The target was the addiction module toxin RelE from Cyanophyceae, the toxic partner of a bacterial toxin-antitoxin pair. The binding site covered several of its strands and the neighbouring loops, which were rich in lysine and proline.

Target sequence: MVIKSKYLIQLHKLINIEDLPLLPSEVRTDFQKYQQILSLNPYQTYEIPSHNLSGKLVNCRALEIDQNQVVYRLVYRVYEVPAPKRILILSFAEHDLAYAKAKERK

Starting minibinder, 88 residues: QLERLNPEEGKRYLVLVEIREADGQVFRRDIIIRIVSRDEDTGRVTFREVDGEGESKIASEFDDDTHEIITPPDDDFTIRILSAELIQ

Backbone model:
């Protein structure tokens, strides 16, 4: 059976303008895969470690993406209600920059 | 001035929703919903989103006079039902 996405994926407007262009191509090309994983289950992202955030980023989570000895984070917010269920991707960047951008964009 | 959809309690509908962000971005999505209850006096309709594994555990509500899905205060998004089709 084909499993359809359970969550609508939304991108913050600056993802395509600021975040993706700054990423190495090998990190950027996996972005579609990360969106698909999140759309099915934002809490159990089996191949990619993830965790809840707190403080200013309460209700957000981050995917832990380490590549070529650089620590990246994809930060997203999950809306379980109201319908439709959705995920807003806030930032995708190196660790510190990702959290700083997410806090500004939230 | 919009006509009420007057959906039937217990029935499932294929619903096209529109999410409009404060920055002008617009997203559209088809979802399946089941009507839980409706209040004819206020026009409020309670529903649950249906996915391939079941129904959401938390119900949502829309205003049938405006077709808007009720969002929490302080959110900058608006969510509106554009169309609804009874599923057979």
């Amino acid at each position: 059976m084909v499993i359809k996405s359970k969550y609508l994926i939304q991108l913050h407007k600056l993802i395509n303008i600021e975040d993706l262009p700054l990423l190495p191509s090998e990190v950027r090309t996996d972005f579609q895969k990360y969106q698909q994983i999140l759309s099915l289950n934002p809490y159990q992202t089996y191949e990619i470690p993830s965790h809840n955030l707190s403080g200013k980023l309460v209700n957000c989570r981050a995917l832990e993406i380490d590549q070529n000895q650089v620590v990246y984070r994809l930060v997203y917010r999950v809306y379980e209600v109201p319908a439709p269920k959705r995920i807003l991707i806030l930032s995708f960047a190196e660790h510190d920059l990702a959290y700083a951008k997410a806090k500004e964009r939230k | 001035q919009l006509e009420r959809l007057n959906p039937e309690e217990g029935k499932r509908y294929l619903v096209l929703v529109e999410i409009r962000e404060a920055d002008g971005q617009v997203f559209r999505r088809d979802i399946i919903i089941r009507i839980v209850s409706r209040d004819e006096d206020t026009g409020r309709v309670t529903f649950r989103e249906v996915d391939g594994e079941g129904e959401s555990k938390i119900a949502s509500e829309f205003d049938d006079d405006t077709h808007e899905i009720i969002t929490p205060p302080d959110d900058d998004f608006t969510i509106r039902i554009l169309s609804a089709e009874l599923i057979q």

At the start, mostly nonpolar binder side chains surrounded the target loop made of V81, P82, A83, P84 and K85, while the binder's second strand met target S5, L8 and Q10. All structures and outcomes here were computed, with no affinity measurements behind them. Each design was made from the best one so far, called the parent sequence, and compared with it.

The first design was R29H/D65N. Binder R29 had hydrogen-bonded to target S5 and rested against L8, while D65, in a loop, had no steady contact. The pair ranked better and was kept. H29 retained only the L8 contact, but binder D23 and Q25 gained hydrogen bonds to the backbone of target K13 and L11, respectively. The shorter side chain may have let this edge settle, though the two swaps were not separated here.

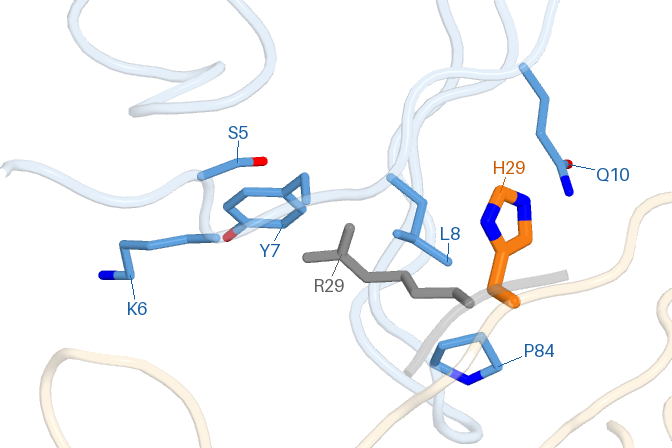
R29H with target S5, K6, Y7, L8, Q10 and P84; the old side chain is gray, the new one orange and the target's residues blue. Dashes in these pictures mark polar contacts in a single prediction; the description keeps to bonds found in a majority of the models.

E21R replaced a strand 1 glutamate that had formed a salt bridge with target R86. Predicted binding was improved, and this became the parent sequence. R21 lay against target L88 and hydrogen-bonded to the backbone of R105, while binder Q25 and H29 gained bonds to the K13 backbone and Q10, respectively. Arginine's reach and hydrogen-bond donors probably outweighed the lost charge pair.

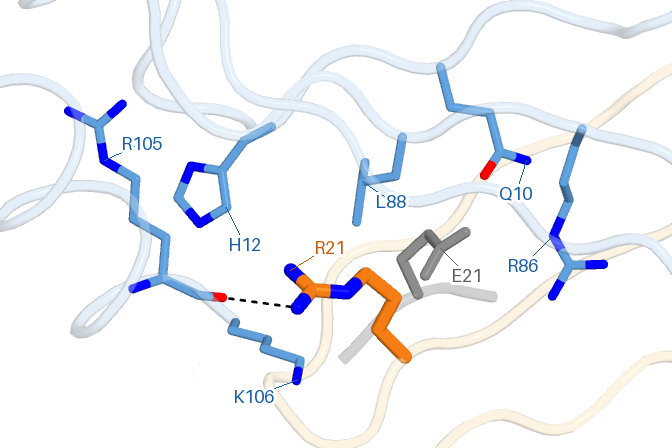
E21R with target Q10, H12, R86, L88, R105 and K106.

G54V changed a loop glycine with no lasting target contact. It ranked worse and was dropped. V54 reached target I3, but the bonds just gained by binder Q25 and H29 disappeared. A branched residue may have restricted the loop and disturbed the neighbouring fit.

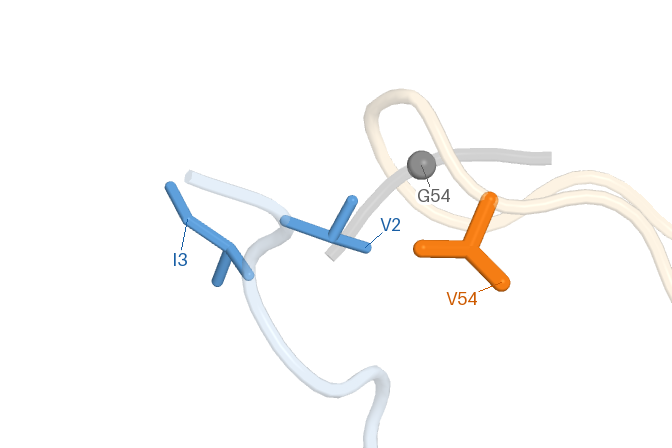
G54V beside target V2 and I3.

In V17I/E49T, the strand 1 valine had touched target P84, and the strand 3 glutamate had touched A83 and P84 while bonding to the K85 backbone. Predicted binding was essentially unchanged, so the parent sequence stayed. I17 still met P84, whereas T49 only grazed A83, suggesting that the glutamate's bond was dispensable.

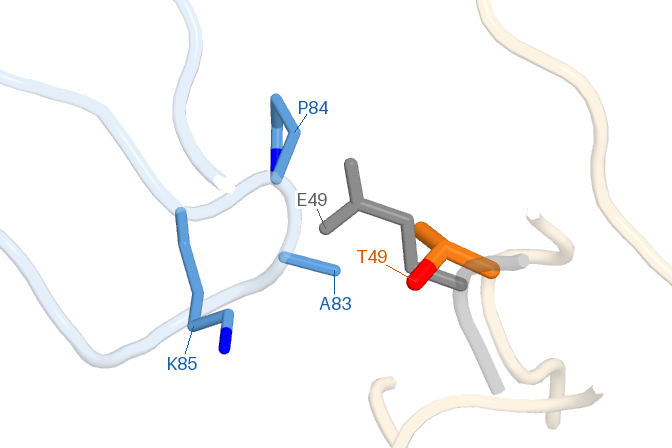
E49T with target A83, P84 and K85.

I31L/D51E altered a strand 2 contact with target P84 and a loop salt bridge to K85. The design was inferior by the score and was set aside. L31 touched both A83 and P84, and E51 kept the salt bridge, so the contacts did not explain the decline.

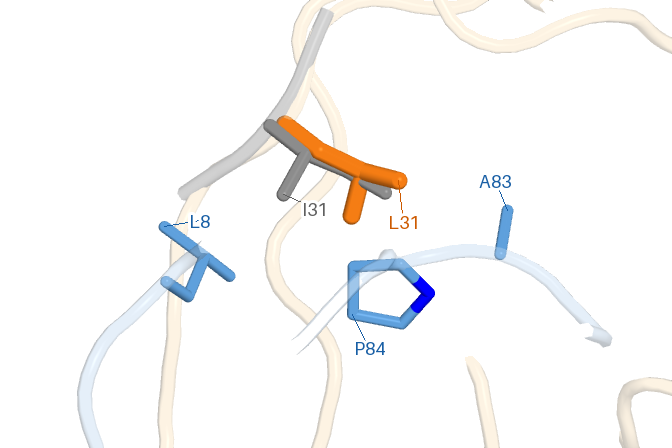
I31L with target L8, A83 and P84.

Next came S60V/I70Y. Binder S60, on strand 4, had hydrogen-bonded to the backbone of target A83, and I70 had brushed P82. The pair was predicted to weaken binding greatly and was discarded. The binder shifted, with V60 against P82 and A83 and Y70 making no steady contact. Loss of the serine hydroxyl was a plausible cause, though the bulky tyrosine may have contributed.

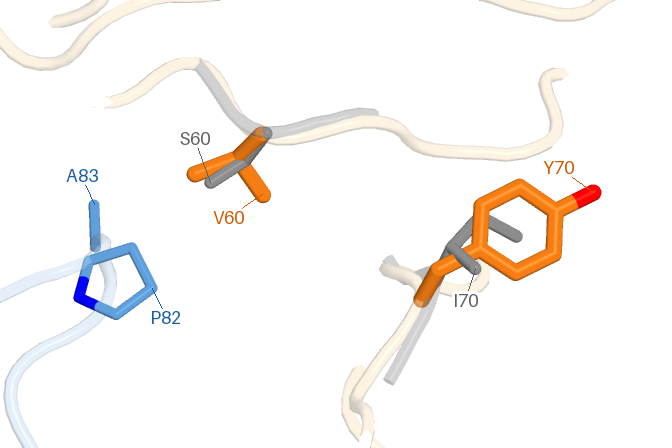
S60V/I70Y near target P82 and A83, with the old binder laid onto the new pose.

E49D/D75L shortened the glutamate beside target A83, P84 and K85 and replaced a loop aspartate that had no stable partner. It ranked about level with the parent sequence, which was retained. D49 touched A83 without the K85 backbone bond, and L75 skimmed target R77, V81 and P82. Again that bond appeared to matter little.

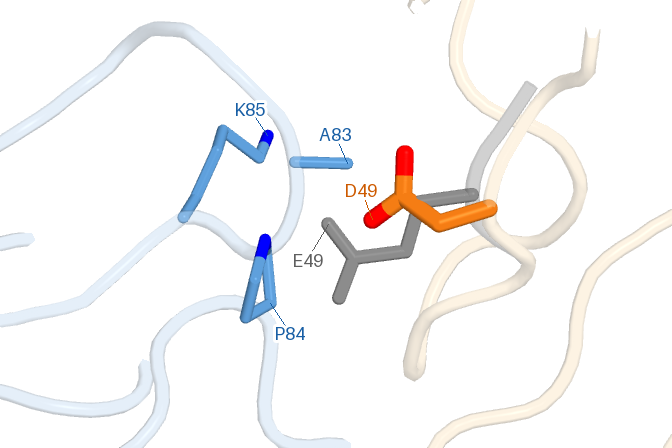
E49D with target A83, P84 and K85.

D41A/P72S involved two loop residues: D41 had no steady target contact, and P72 only lightly touched target P82. The design was superior by the score, and both swaps were carried forward. Neither new residue engaged the target steadily, leaving the gain unexplained by contacts.

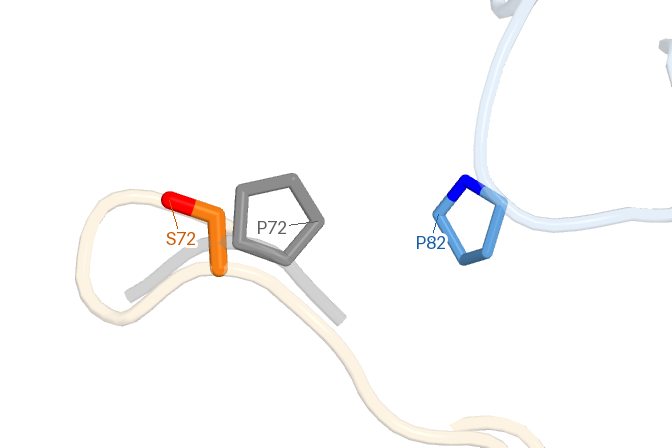
P72S beside target P82.

R21M/F47A removed the arginine that met target L88 and R105, along with a strand 3 ring that rested on A83. It ranked far worse and was not kept. M21 made only glancing contacts, A47 made no steady ones, and binder Q25 lost its hold on target H12 and the K13 backbone. Either the missing arginine bond or the lost aromatic surface could have been responsible.

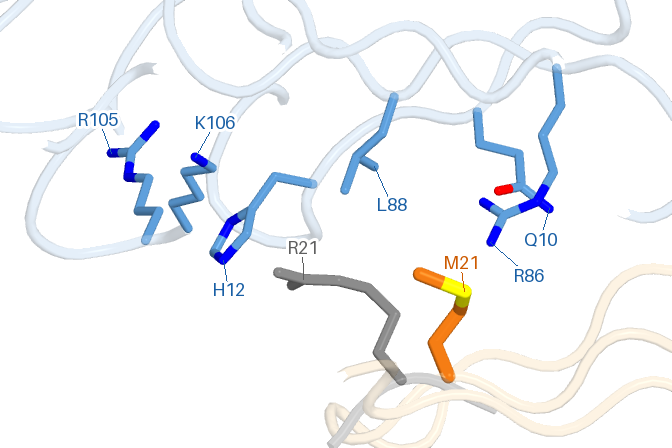
R21M with target Q10, H12, R86, L88, R105 and K106.

R21N/F77A exchanged the same arginine and a strand 6 phenylalanine that lay against target Y79, P82 and R86. The pair was expected to reduce affinity, and the parent sequence stood. N21 hydrogen-bonded to target Q10 instead of R105, and A77 scarcely reached R86. Both replacements were probably too short to cover the former surface, though their effects could not be told apart.

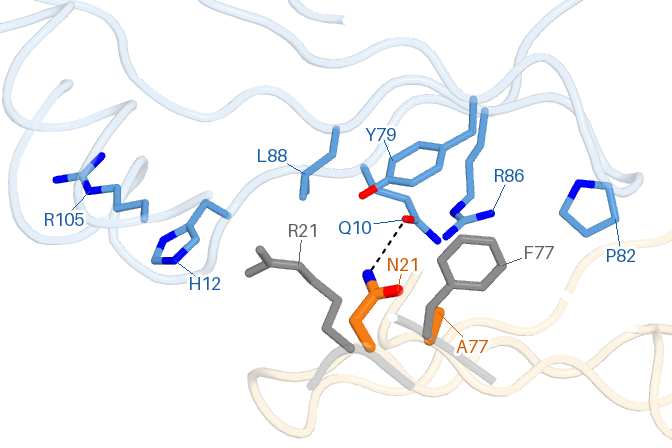
R21N/F77A with target Q10, H12, Y79, P82, R86, L88 and R105.

In D51S/S60N, the aspartate had touched target K6 and paired with K85, and the serine had bonded to the A83 backbone. Predicted binding was sharply reduced, and the design was dropped. No reliable placement of the binder emerged, so new contacts could not be read. A lost charge pair or crowding at binder position 60 might have accounted for this.

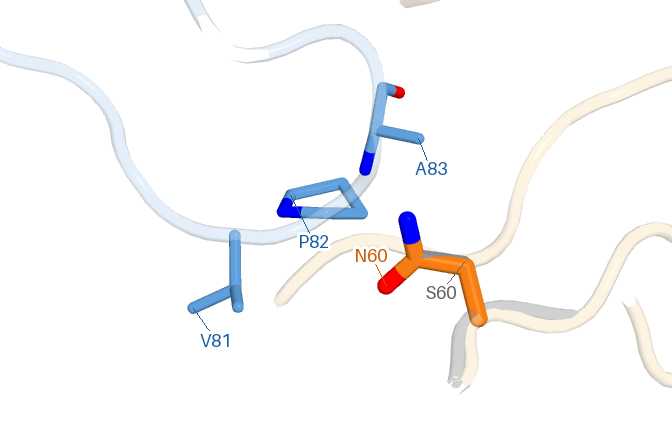
S60N near target V81, P82 and A83, with the variant laid onto the earlier design's pose.

E49Q took the charge off the glutamate that met target A83, P84 and the K85 backbone. The ranking hardly moved, and the swap was not adopted. Q49 kept the P84 contact and the backbone bond, implying that this position did not need a negative charge.

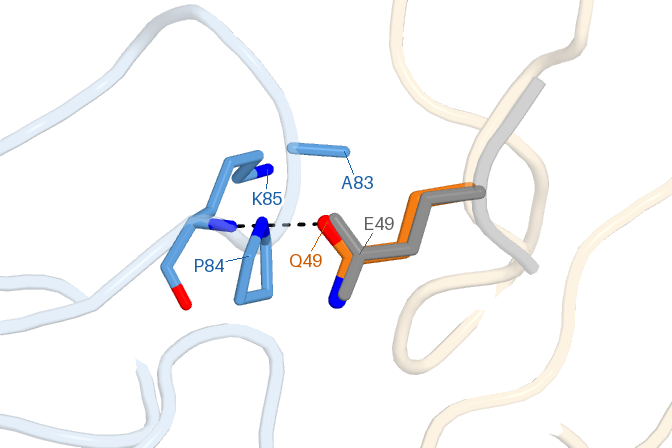
E49Q with target A83, P84 and K85.

H29R restored the starting arginine in place of a histidine that touched target L8 and bonded to Q10. It ranked worse, so histidine stayed. R29 regained the bond to the target S5 backbone but made none to Q10, and binder R21 lost its bond to R105. This single swap showed that histidine was favored in its own right, perhaps because it suited the neighbouring contacts.

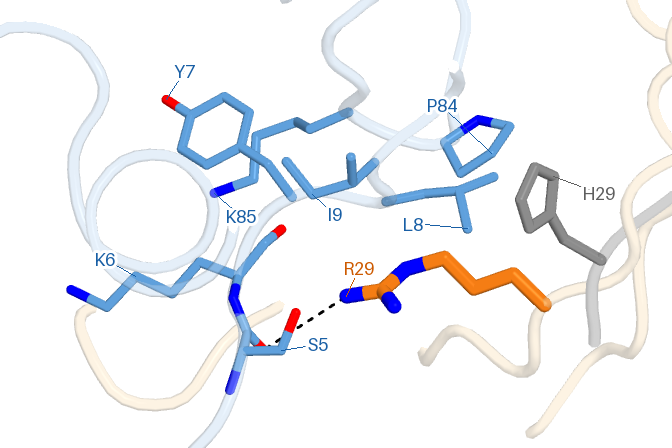
H29R with target S5, K6, Y7, L8, I9, P84 and K85.

E49R reversed the charge of the residue lying against target A83 and P84 and bonded to K85. It was far inferior by the score and was rejected, with no dependable bound arrangement to inspect. Since threonine, aspartate and glutamine had been tolerated, the likely problem was a long, positive side chain near target K6 and K85.

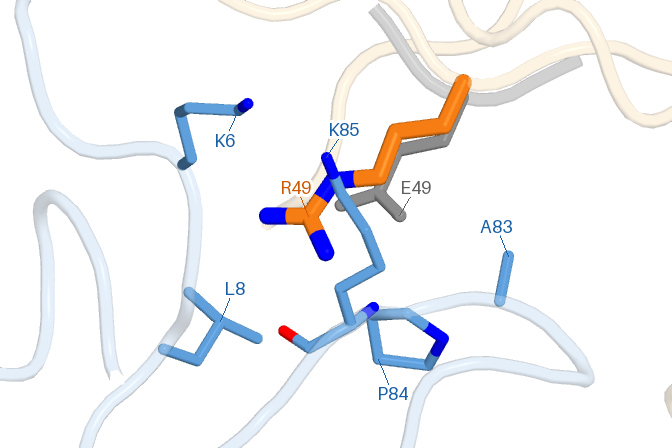
E49R near target K6, L8, A83, P84 and K85, with the variant laid onto the earlier design's pose.

I19V/I31T trimmed two isoleucines on strands 1 and 2. Both had contacted target P84, and I19 had also met R86. The design was expected to reduce affinity substantially and was discarded. V19 only brushed P84, T31 had no steady contact, and the binder moved, losing bonds to the backbone of target L11 and R105. The smaller residues probably opened the nonpolar cradle around the proline.

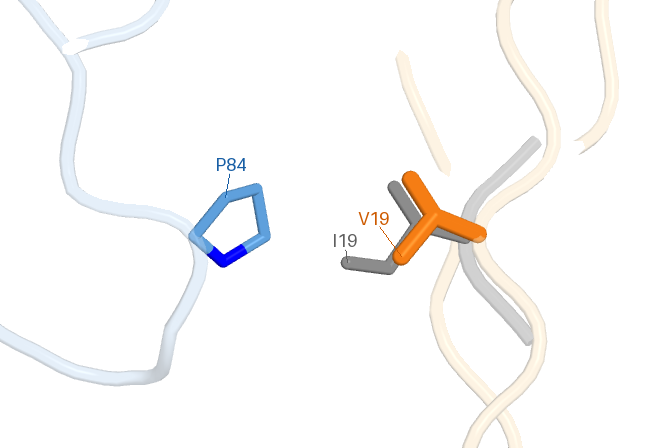
I19V beside target P84, with the old binder laid onto the new pose.

I19L/I69V reshaped the isoleucine at target P84 and R86 and shortened a strand 5 residue that touched P82. It ranked far worse, leaving the parent sequence in place. V69 still met P82, but L19 contacted target L8 and Q10 instead, and the bonds to the R105 and K13 backbones were lost. This suggested that shape mattered at binder position 19, although I69V could not be cleared.

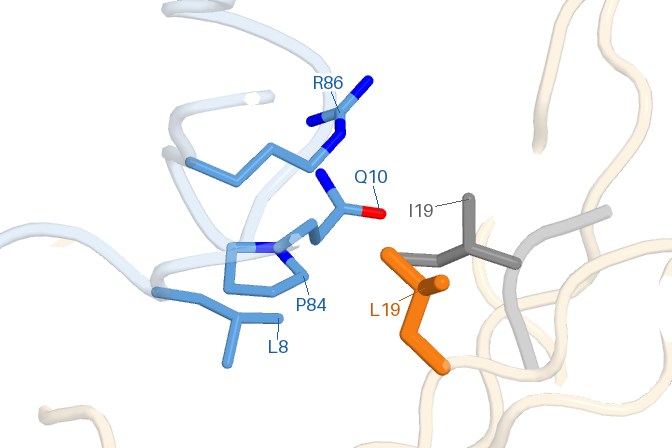
I19L with target L8, Q10, P84 and R86.

E53R/I79V changed a loop glutamate lying against target K6 and a strand 6 isoleucine touching P84. Predicted binding was greatly reduced, and neither swap was kept. R53 merely grazed target I3, V79 only skimmed A83 and P84, and binder F27 lost contact with L11 and L88. Repulsion from K6, looser packing around P84, or both may have been at work.

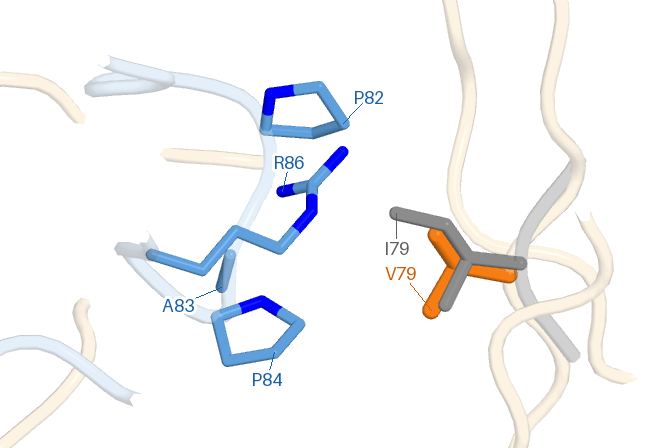
I79V with target P82, A83, P84 and R86.

The best design overall carried E21R/H29 in the first two strands together with three loop swaps, making it E21R/R29H/D41A/D65N/P72S relative to the start. It ranked far better than the starting design, and its interface was predicted with confidence.

Final sequence: QLERLNPEEGKRYLVLVEIRRADGQVFRHDIIIRIVSRDEATGRVTFREVDGEGESKIASEFDDNTHEIITSPDDDFTIRILSAELIQ

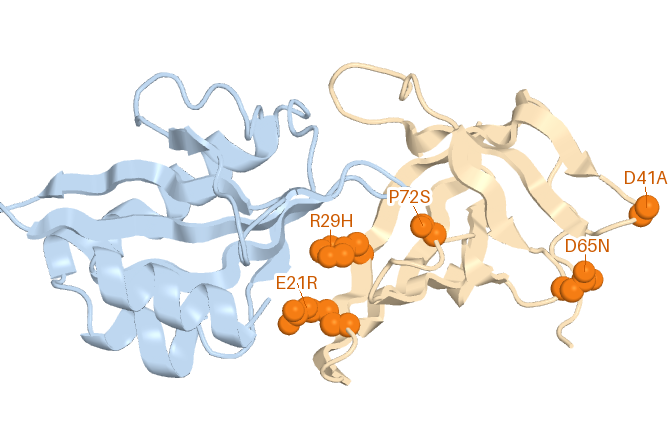
The whole final complex, with the target pale blue, the binder pale orange and side chains that differ from the start as orange spheres.

The predictions favored a close nonpolar fit around the target's proline-rich loop: binder I19, I31 and I79 at P84, F47 at A83, I58 at V81, I69 at P82, and the F77 ring across Y79, P82 and R86. Polar contacts bordered this fit, with the small hydroxyl of binder S60 at the A83 backbone and acidic D51 and E53 near target K85 and K6. Most of these positions were changed only in pairs, and I58 not at all, so their individual weights remained uncertain.

The clearest single preferences were arginine at binder position 21, reaching target L88 and the R105 backbone, and histidine at 29, meeting L8 and Q10. Between them, binder Q25 bonded to the target's L11 and K13 backbone, and F27 covered Q10, L11 and L88. Binder position 49 accepted acidic or neutral polar residues. The predictions argued against arginine at 29 or 49 and valine at 54, and, on the evidence of paired swaps, against shrinking or reshaping the nonpolar residues at 19, 31, 47, 77 and 79 or replacing S60, D51 or E53.